The surface this binder covers on its target is mostly helical, with loop residues contributing as well. It is mixed in chemistry: tryptophans, leucines, methionines and prolines offer greasy surface, serine, asparagine and glutamine offer hydrogen bonds, and a few charged side chains sit among them. The target is a probable Fe(2+)-trafficking protein from Gammaproteobacteria, and the sequence shown may be one domain of it. Every structure and every outcome below is computed, not measured, and may be mistaken.

Target sequence: MSKIFCKKYQTELDALNIAPVPGEKGQYIKDNYSAKAWSDWLDLQTMLINENQLDLSNKENRKWLNDQMEKYLNNSDYQKPSGYIPQ

The binder is a nanobody, numbered sequentially along the chain shown rather than by an antibody scheme.

Starting design: QVQLVESGGGLVQAGGSLRLSCAASGFTSSDLVMWWYRQAPGKEREWVAAIRSATGRTWYADSVKGRFTISRDNAKNTVYLQMNSLKPEDTAVYYCNVLEYSSAFGLYSYWGQGTQVTVSA

In silico complex, binder last:
């Protein structure tokens, strides 16, 4: 398992094996963020969906989730679910 | 071609049990979160349980916690919902759902056609 300097956690962590999103955005994530950062995002995304009762058929809700992903990865002000504990 | 096929619904008396299955195919990611949602007549769809495929982490809505168990068969790419102590309020069409990133649409949600669960008093 290769290592990468993870921009989210500012330390060397295990790299992603496969880009988690297709296209240039996915390659950027793979090149700049650890497997742990992506794994933690998947859990956070799930908790955001559940806590906010998001209708996933609604494209505006999916767009909002993408915006939260960007904020999370860039350590900007993203919405945190009440039970969220960063891992 | 992504496909989600639910099965296992039916008519059951209150206090009884049912086990729902969701067979998933056509996904490229090995690390997905899969949900069970339900929709009663005249109501909005609501989530009831979710499972993260890679870690096995689960989440439950308060209304089903302790009664429903979500699980996954690693070999079959199939998610189950074991429903115990069923109540008339659990009557709904149950849908499985997967959220996946797509180059065409960004974040996209796939749904099955649903399976009816009816709980009689």
């Amino acid at each position: 398992m290769s290592k990468i300097f993870c921009k989210k956690y500012q330390t060397e962590l295990d790299a992603l094996n496969i880009a988690p999103v297709p296209g240039e955005k996915g390659q950027y994530i793979k090149d700049n963020y650890s497997a742990k950062a992506w794994s933690d995002w998947l859990d956070l995304q799930t908790m955001l969906i559940n806590e906010n009762q998001l209708d996933l058929s609604n494209k505006e809700n999916r767009k909002w989730l993408n915006d939260q992903m960007e904020k999370y990865l860039n350590n900007s002000d993203y919405q945190k679910p009440s039970g969220y504990i960063p891992q | 071609q992504v496909q989600l096929v639910e099965s296992g619904g039916g008519l059951v008396q209150a206090g009884g049990s049912l086990r729902l299955s969701c067979a998933a195919s056509g996904f490229t990611s090995s690390d997905l979160v899969m949900w069970w949602y339900r929709q009663a007549p005249g109501k909005e769809r609501e989530w009831v349980a979710a499972i993260r495929s890679a870690t096995g982490r689960t989440w439950y809505a308060d209304s089903v916690k302790g009664r429903f168990t979500i699980s996954r068969d690693n070999a079959k790419n199939t998610v189950y919902l074991q429903m115990n102590s069923l109540k008339p309020e659990d009557t709904a069409v149950y849908y499985c759902n997967v959220l996946e990133y797509s180059s065409a649409f960004g974040l996209y949600s796939y749904w099955g056609q649903g399976t009816q669960v009816t709980v009689s008093a």

In the starting model, three regions of the binder share the work. In CDR2, Arg52 and Arg57 both form salt bridges with target Asp43, and Arg52 also hydrogen-bonds to Ser39. In CDR1, Trp35 packs against Thr46 and Ile49 and hydrogen-bonds to Asn50. In CDR3, Tyr101 packs on Val21, Trp38 and Met69 and hydrogen-bonds to Trp41 and Gln45, while Leu99 rests on Leu56 and Leu107 on Arg62 and Leu65. Each variant below changes one or two residues of the best design so far.

The first variant carries N97Q, in CDR3. This mutation is computed to be favorable, and it is carried forward. Asn97 only grazes target Leu56, and Gln97 has no steady contact at all. Nearby, Leu107 now packs on Leu56 but gives up its backbone hydrogen bond to Arg62, and two small contacts, Tyr101 on Met69 and Ser103 on Pro22, disappear. The contacts alone do not account for the gain.

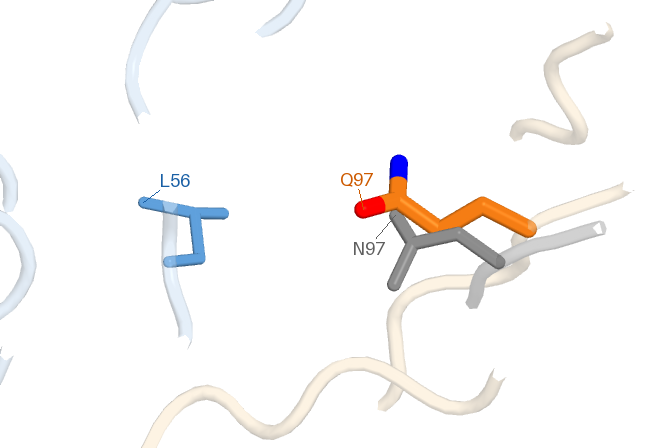
N97Q beside target Leu56, with the old side chain in gray, the new one in orange and the target in blue. The close-ups each come from a single predicted structure, whose polar contacts are dashed; only those that persist from model to model count as bonds in the text.

The next variant combines R52S in CDR2 with Q97N, which restores the original residue in CDR3. The pair is computed to be strongly unfavorable, so the best design so far stands. Arg52 holds Asp43 through a salt bridge, hydrogen-bonds to the side chain and backbone of Ser39, and packs on Leu42. With Ser52 the model cannot place the binder reliably, so no new contacts can be read. A likely reason is that serine is short and uncharged, and cannot replace the salt bridge, though Q97N may contribute.

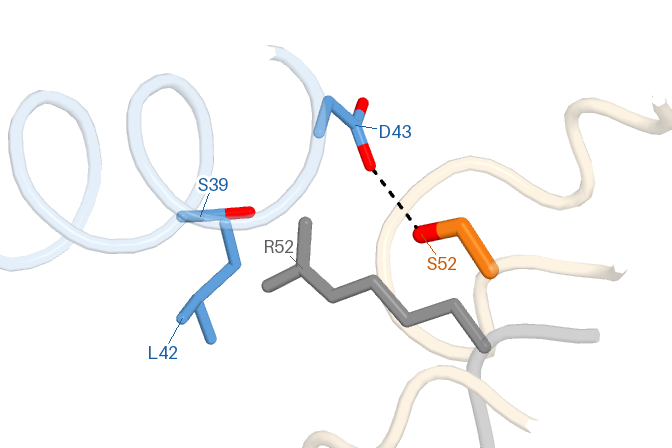
R52S with target residues Ser39, Leu42 and Asp43.

Now two neighbors in CDR3 change together, Y101F and S102I. The variant is computed to be unfavorable and is not kept. Tyr101 packs on Val21 and Trp38 and hydrogen-bonds to Trp41 and Gln45; Phe101 packs on Val21 and Pro22 without either hydrogen bond. Ser102 has only a slight contact with Pro22, whereas Ile102 packs on Leu56 and Arg62. The lost hydroxyl probably matters, but the pair cannot be separated here.

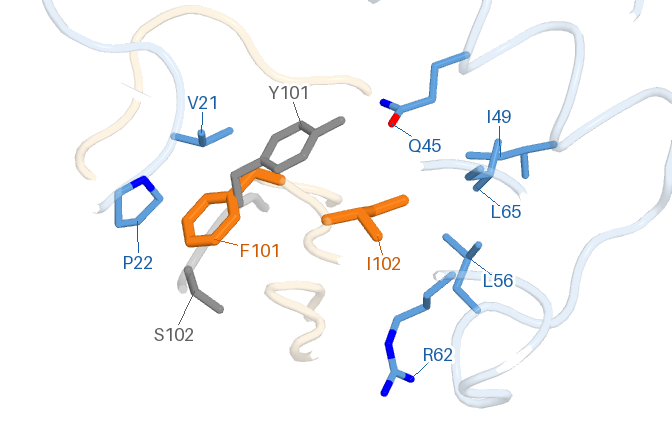
Y101F and S102I among target residues including Val21, Pro22, Gln45, Leu56 and Arg62.

Another variant carries L107F, late in CDR3. On its own this mutation is computed to be unfavorable, and Leu107 stays. Leu107 packs on Leu56; Phe107 leaves it for Leu65, Asn66 and Met69 and makes a backbone hydrogen bond to Arg62. Meanwhile Tyr101 shifts to Lys25, losing Trp38 and both hydrogen bonds. The larger aromatic ring may not fit without disturbing its neighbors.

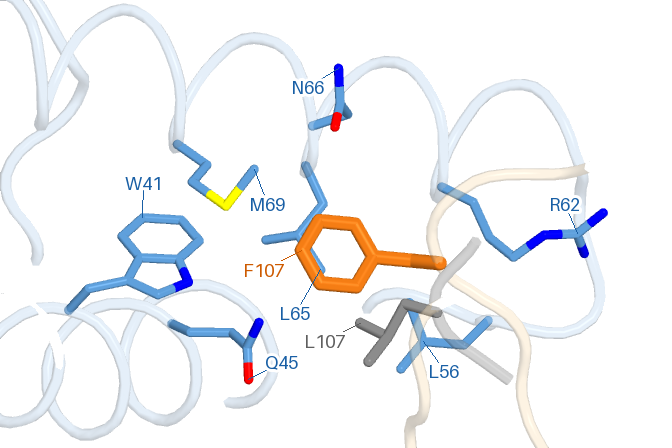
L107F with target residues including Leu56, Arg62, Leu65, Asn66 and Met69.

L107F returns alongside S109N, also in CDR3. Together they are computed to be unfavorable, and neither is carried forward. Phe107 packs on Arg62 and Leu65 instead of Leu56, while Asn109 packs on Leu56, which Ser109 only brushes. One residue thus takes over a contact the other gives up. The exchange perhaps falls short because asparagine is polar and makes a poorer partner for a leucine.

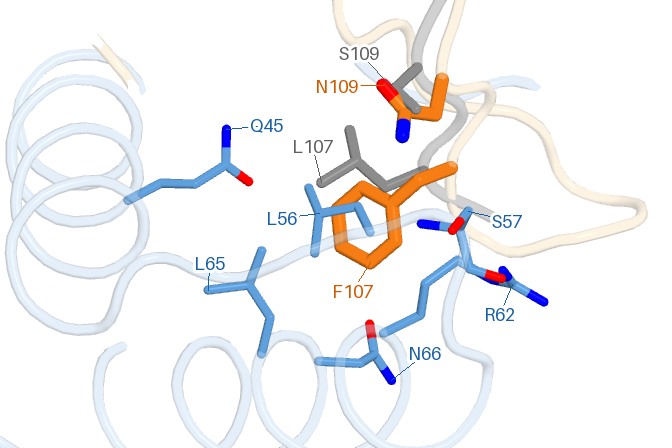
L107F and S109N with target residues including Leu56, Arg62, Leu65 and Asn66.

R52E puts an acid at the CDR2 position that faces Asp43. This variant is computed to be strongly unfavorable, and Arg52 remains. Arginine's salt bridge to Asp43, its hydrogen bonds to Ser39 and its packing on Leu42 have no readable replacement, since the model finds no dependable placement for the variant. The probable cause is charge: glutamate would repel Asp43 where arginine attracts it.

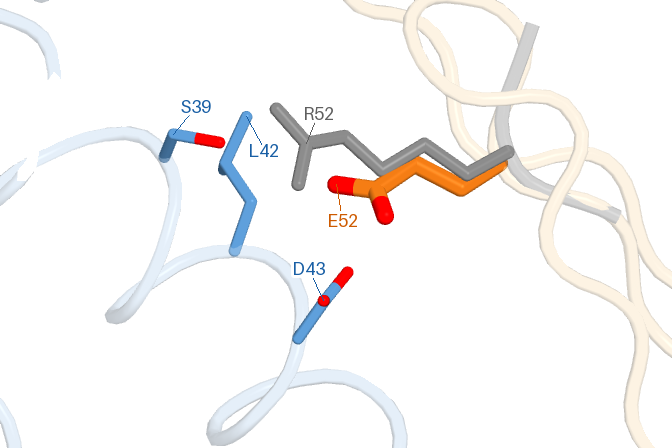
R52E, laid onto the earlier design's pose, with target residues Ser39, Leu42 and Asp43.

Two CDR3 mutations come together next, Y101F and L107F. The outcome is computed to be strongly unfavorable, a larger loss than L107F alone, and the best design so far is unchanged. Phe101 packs on Val21 and Met69 but has lost Trp38 and the hydrogen bonds to Trp41 and Gln45. Phe107 swaps Leu56 for Trp41, Leu65 and Asn66, with a backbone hydrogen bond to Arg62. More greasy contact does not seem to make up for the missing polar ones.

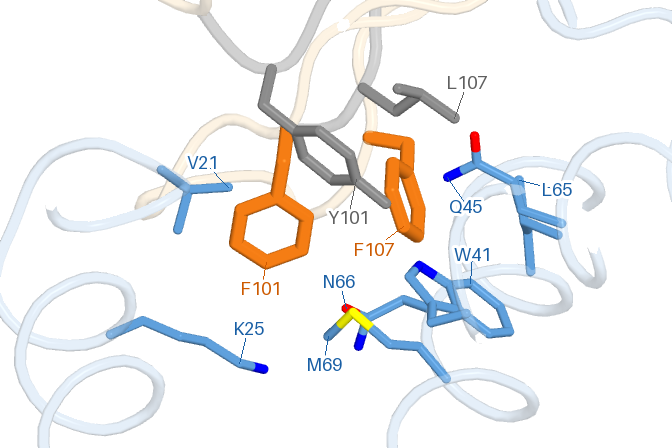
Y101F and L107F with target residues including Val21, Trp41, Gln45, Leu65 and Met69.

This variant pairs R57H in CDR2 with S102F in CDR3. Their combined effect is computed to be unfavorable, so both original residues stay. Arg57 has a salt bridge with Asp43, which His57 reduces to a hydrogen bond. Phe102 gains packing on Pro20, Val21 and Pro22, where Ser102 has almost nothing. The weakened charge pairing may outweigh the added packing, but the two effects are not isolated.

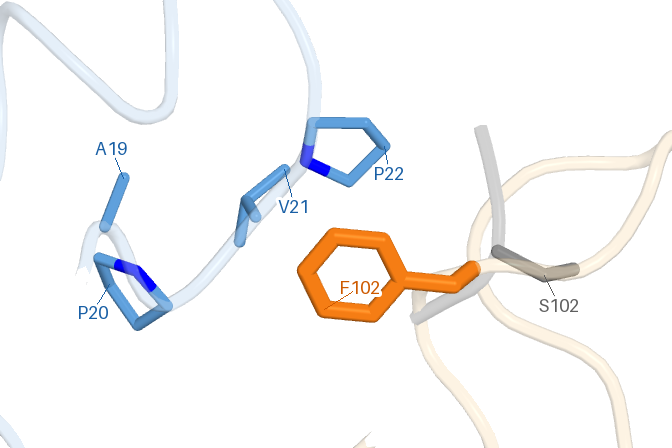
S102F with target residues Ala19, Pro20, Val21 and Pro22.

W35P changes a tryptophan in CDR1. It is computed to be strongly unfavorable, and the tryptophan is retained. Trp35 packs on Thr46 and Ile49 and hydrogen-bonds to Asn50; with Pro35, no trustworthy arrangement against the target emerges. Proline is much smaller, and its side chain can neither offer an aromatic face nor form a hydrogen bond, which plausibly explains the loss.

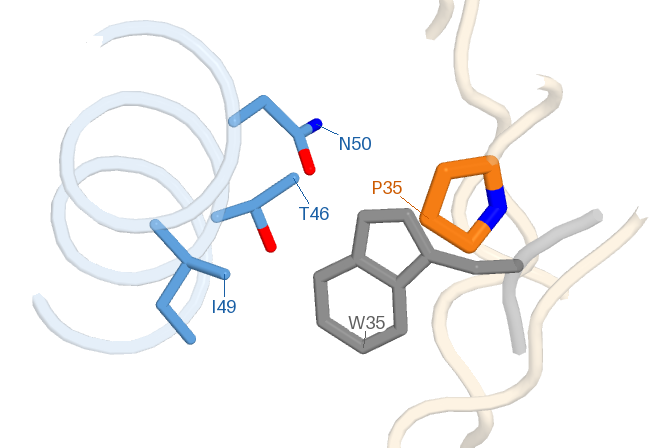
W35P with target residues Thr46, Ile49 and Asn50.

S102G trims a CDR3 side chain down to a hydrogen. Even this small mutation is computed to be unfavorable, and Ser102 remains. Direct contact hardly changes: Ser102 grazes Pro22, and Gly102 grazes Val21 and Pro22. Elsewhere, Phe105 gains a backbone hydrogen bond to Asn66, but Leu107 loses its packing on Leu56. Glycine's flexibility may let the loop settle differently.

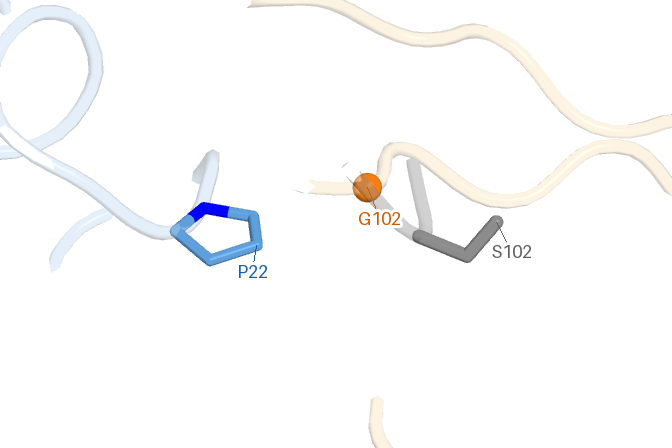
S102G with target residue Pro22.

In the following variant, Y101L and S103W alter CDR3 together. They are computed to be strongly unfavorable and are set aside. Leu101 packs only on Leu42, abandoning Val21, Trp38 and the hydrogen bonds to Trp41 and Gln45. Trp103 packs on Val21, Asn66 and Met69, where Ser103 barely meets Pro22, and Leu107 comes away from Leu56. The new tryptophan probably cannot repay what the tyrosine supplied, though the pair hides each share.

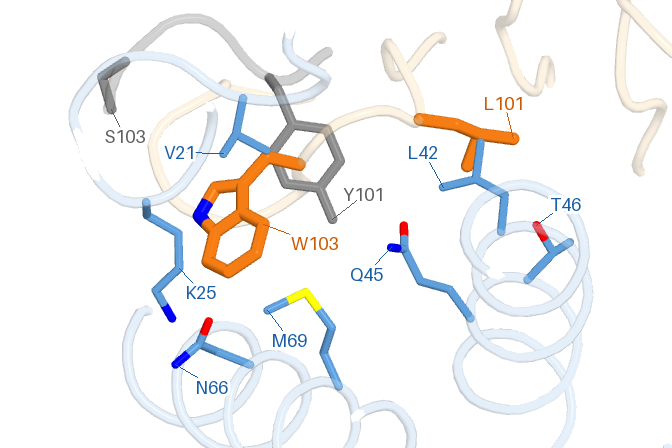
Y101L and S103W, with the old binder laid onto the new pose, and target residues including Val21, Leu42, Gln45, Asn66 and Met69.

Y101R tests the same CDR3 position alone. The mutation is computed to be unfavorable, and Tyr101 is kept. Arg101 still hydrogen-bonds to Gln45, but the hydrogen bond to Trp41 and the packing on Val21 and Trp38 are gone. Arginine can serve the polar part of this site, yet it lacks the aromatic ring that probably suits the greasy part.

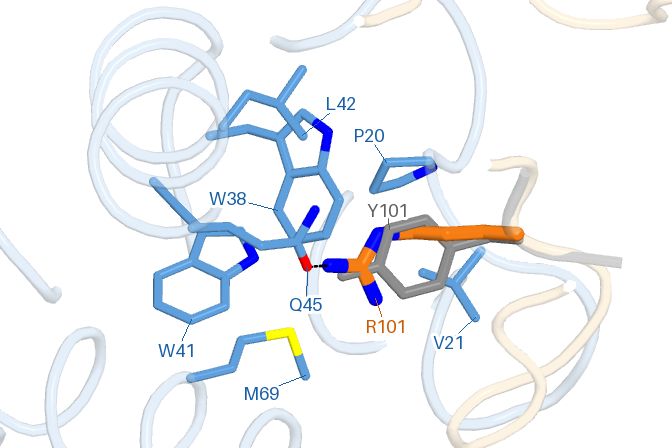
Y101R with target residues including Val21, Trp38, Trp41 and Gln45.

Y101I, again a single mutation in CDR3, follows. Here the change is computed to be strongly unfavorable, so tyrosine holds its place. Ile101 only skims Val21 and Trp38 and makes neither hydrogen bond, and Leu107 loses Leu56 too. Isoleucine is greasy but has no ring and no hydroxyl, so it likely fails on both counts.

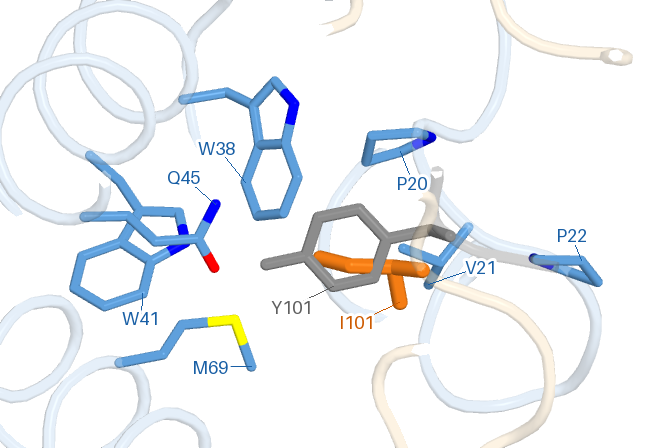
Y101I with target residues including Val21, Trp38, Trp41 and Gln45.

The next pair, S102I and F105D, lies in CDR3. Together the mutations are computed to be favorable, and both are carried forward with N97Q. Ile102 touches Pro22 as lightly as Ser102 does, and neither Phe105 nor Asp105 has a steady target contact. The contacts therefore do not explain the gain, nor do they show which mutation brings it.

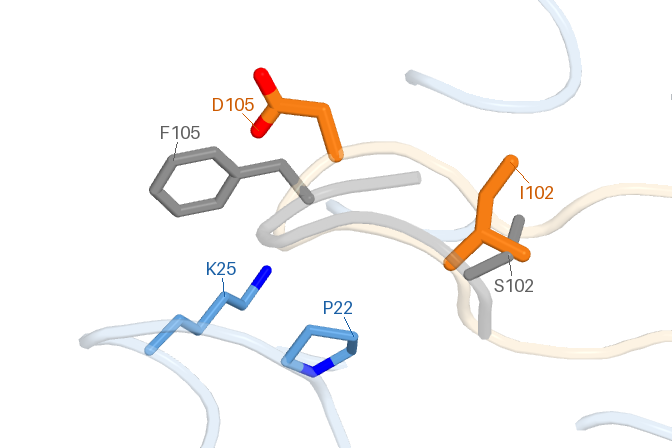
S102I and F105D with target residues Pro22 and Lys25.

D31N and M34F change CDR1 together. The computed effect is neither favorable nor unfavorable, and the best design so far stays as it is. Asn31 packs on Leu42, which Asp31 barely reaches, while position 34 has no steady target contact before or after. Arg57 adds packing on Asp43, and Arg52 loses its packing on Ser39. These small gains and losses may simply cancel.

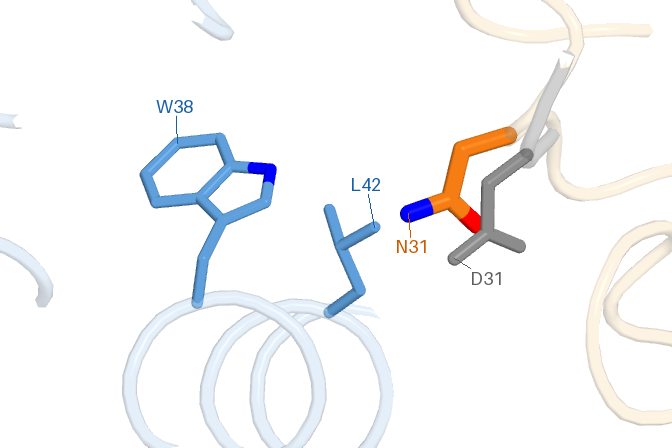
D31N with target residues Trp38 and Leu42.

L107F is tried once more, now beside Ile102 and Asp105. In this setting it is computed to be strongly unfavorable, and Leu107 stays. Phe107 trades Leu56 for Leu65 and Met69. Tyr101 again moves to Lys25, losing Trp38 and its hydrogen bonds to Trp41 and Gln45, although Asp105 gains a backbone hydrogen bond to Arg62 and Asp31 packs on Leu42. As before, the bulkier ring probably disturbs the tyrosine's place.

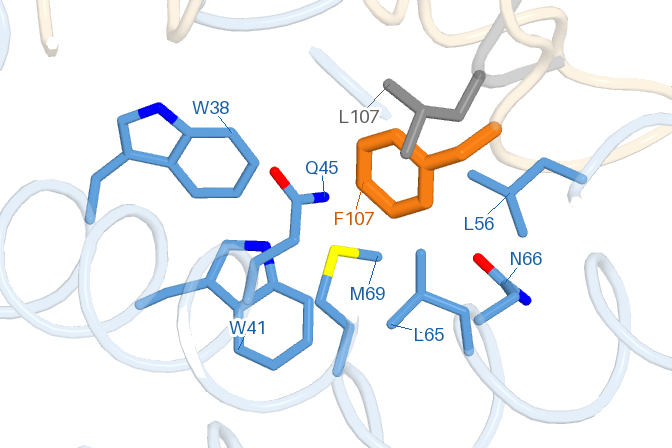
L107F with target residues including Trp38, Trp41, Gln45, Leu56, Leu65 and Met69.

The best design overall is therefore the start plus N97Q, S102I and F105D, and its predicted gain over the start is large.

Best design: QVQLVESGGGLVQAGGSLRLSCAASGFTSSDLVMWWYRQAPGKEREWVAAIRSATGRTWYADSVKGRFTISRDNAKNTVYLQMNSLKPEDTAVYYCQVLEYISADGLYSYWGQGTQVTVSA

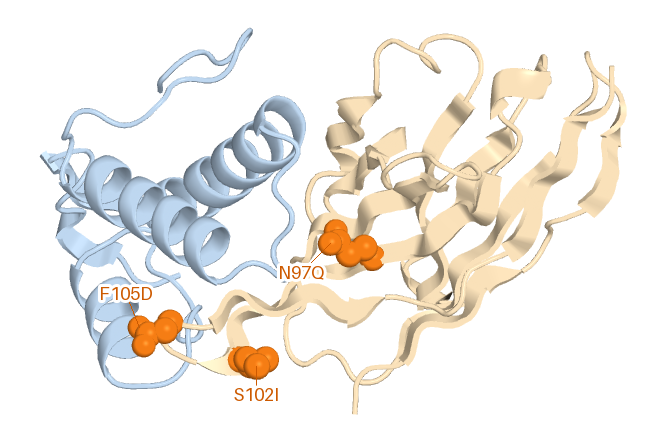
The whole complex, with the target in pale blue, the binder in pale orange, and the side chains that differ from the start as orange spheres.

What does this target want from a binder? The predictions favor a positive charge facing Asp43. Arg52 is the clearest case, since glutamate there, and serine alongside a second mutation, are both computed to be strongly unfavorable. Arg57 also pairs with Asp43, but its replacement is tested only in company. In CDR1, a large aromatic that can also hydrogen-bond, Trp35, suits Thr46, Ile49 and Asn50, and proline is best avoided.

In CDR3, position 101 favors tyrosine, which combines a ring for Val21 and Trp38 with hydrogen bonds to Trp41 and Gln45. Arginine and isoleucine each do worse alone, and phenylalanine and leucine do worse in pairs. Position 107 favors leucine, resting on Leu56, over phenylalanine, which is unfavorable in every variant that carries it.

Other positions teach caution. Glutamine at 97 is favored without a visible reason, as are Ile102 and Asp105 together. Glycine at 102 is not favored, and Ile102 does not rescue Y101F. Above all, the predictions advise against buying extra greasy contact at the expense of the charged and hydrogen-bonding anchors.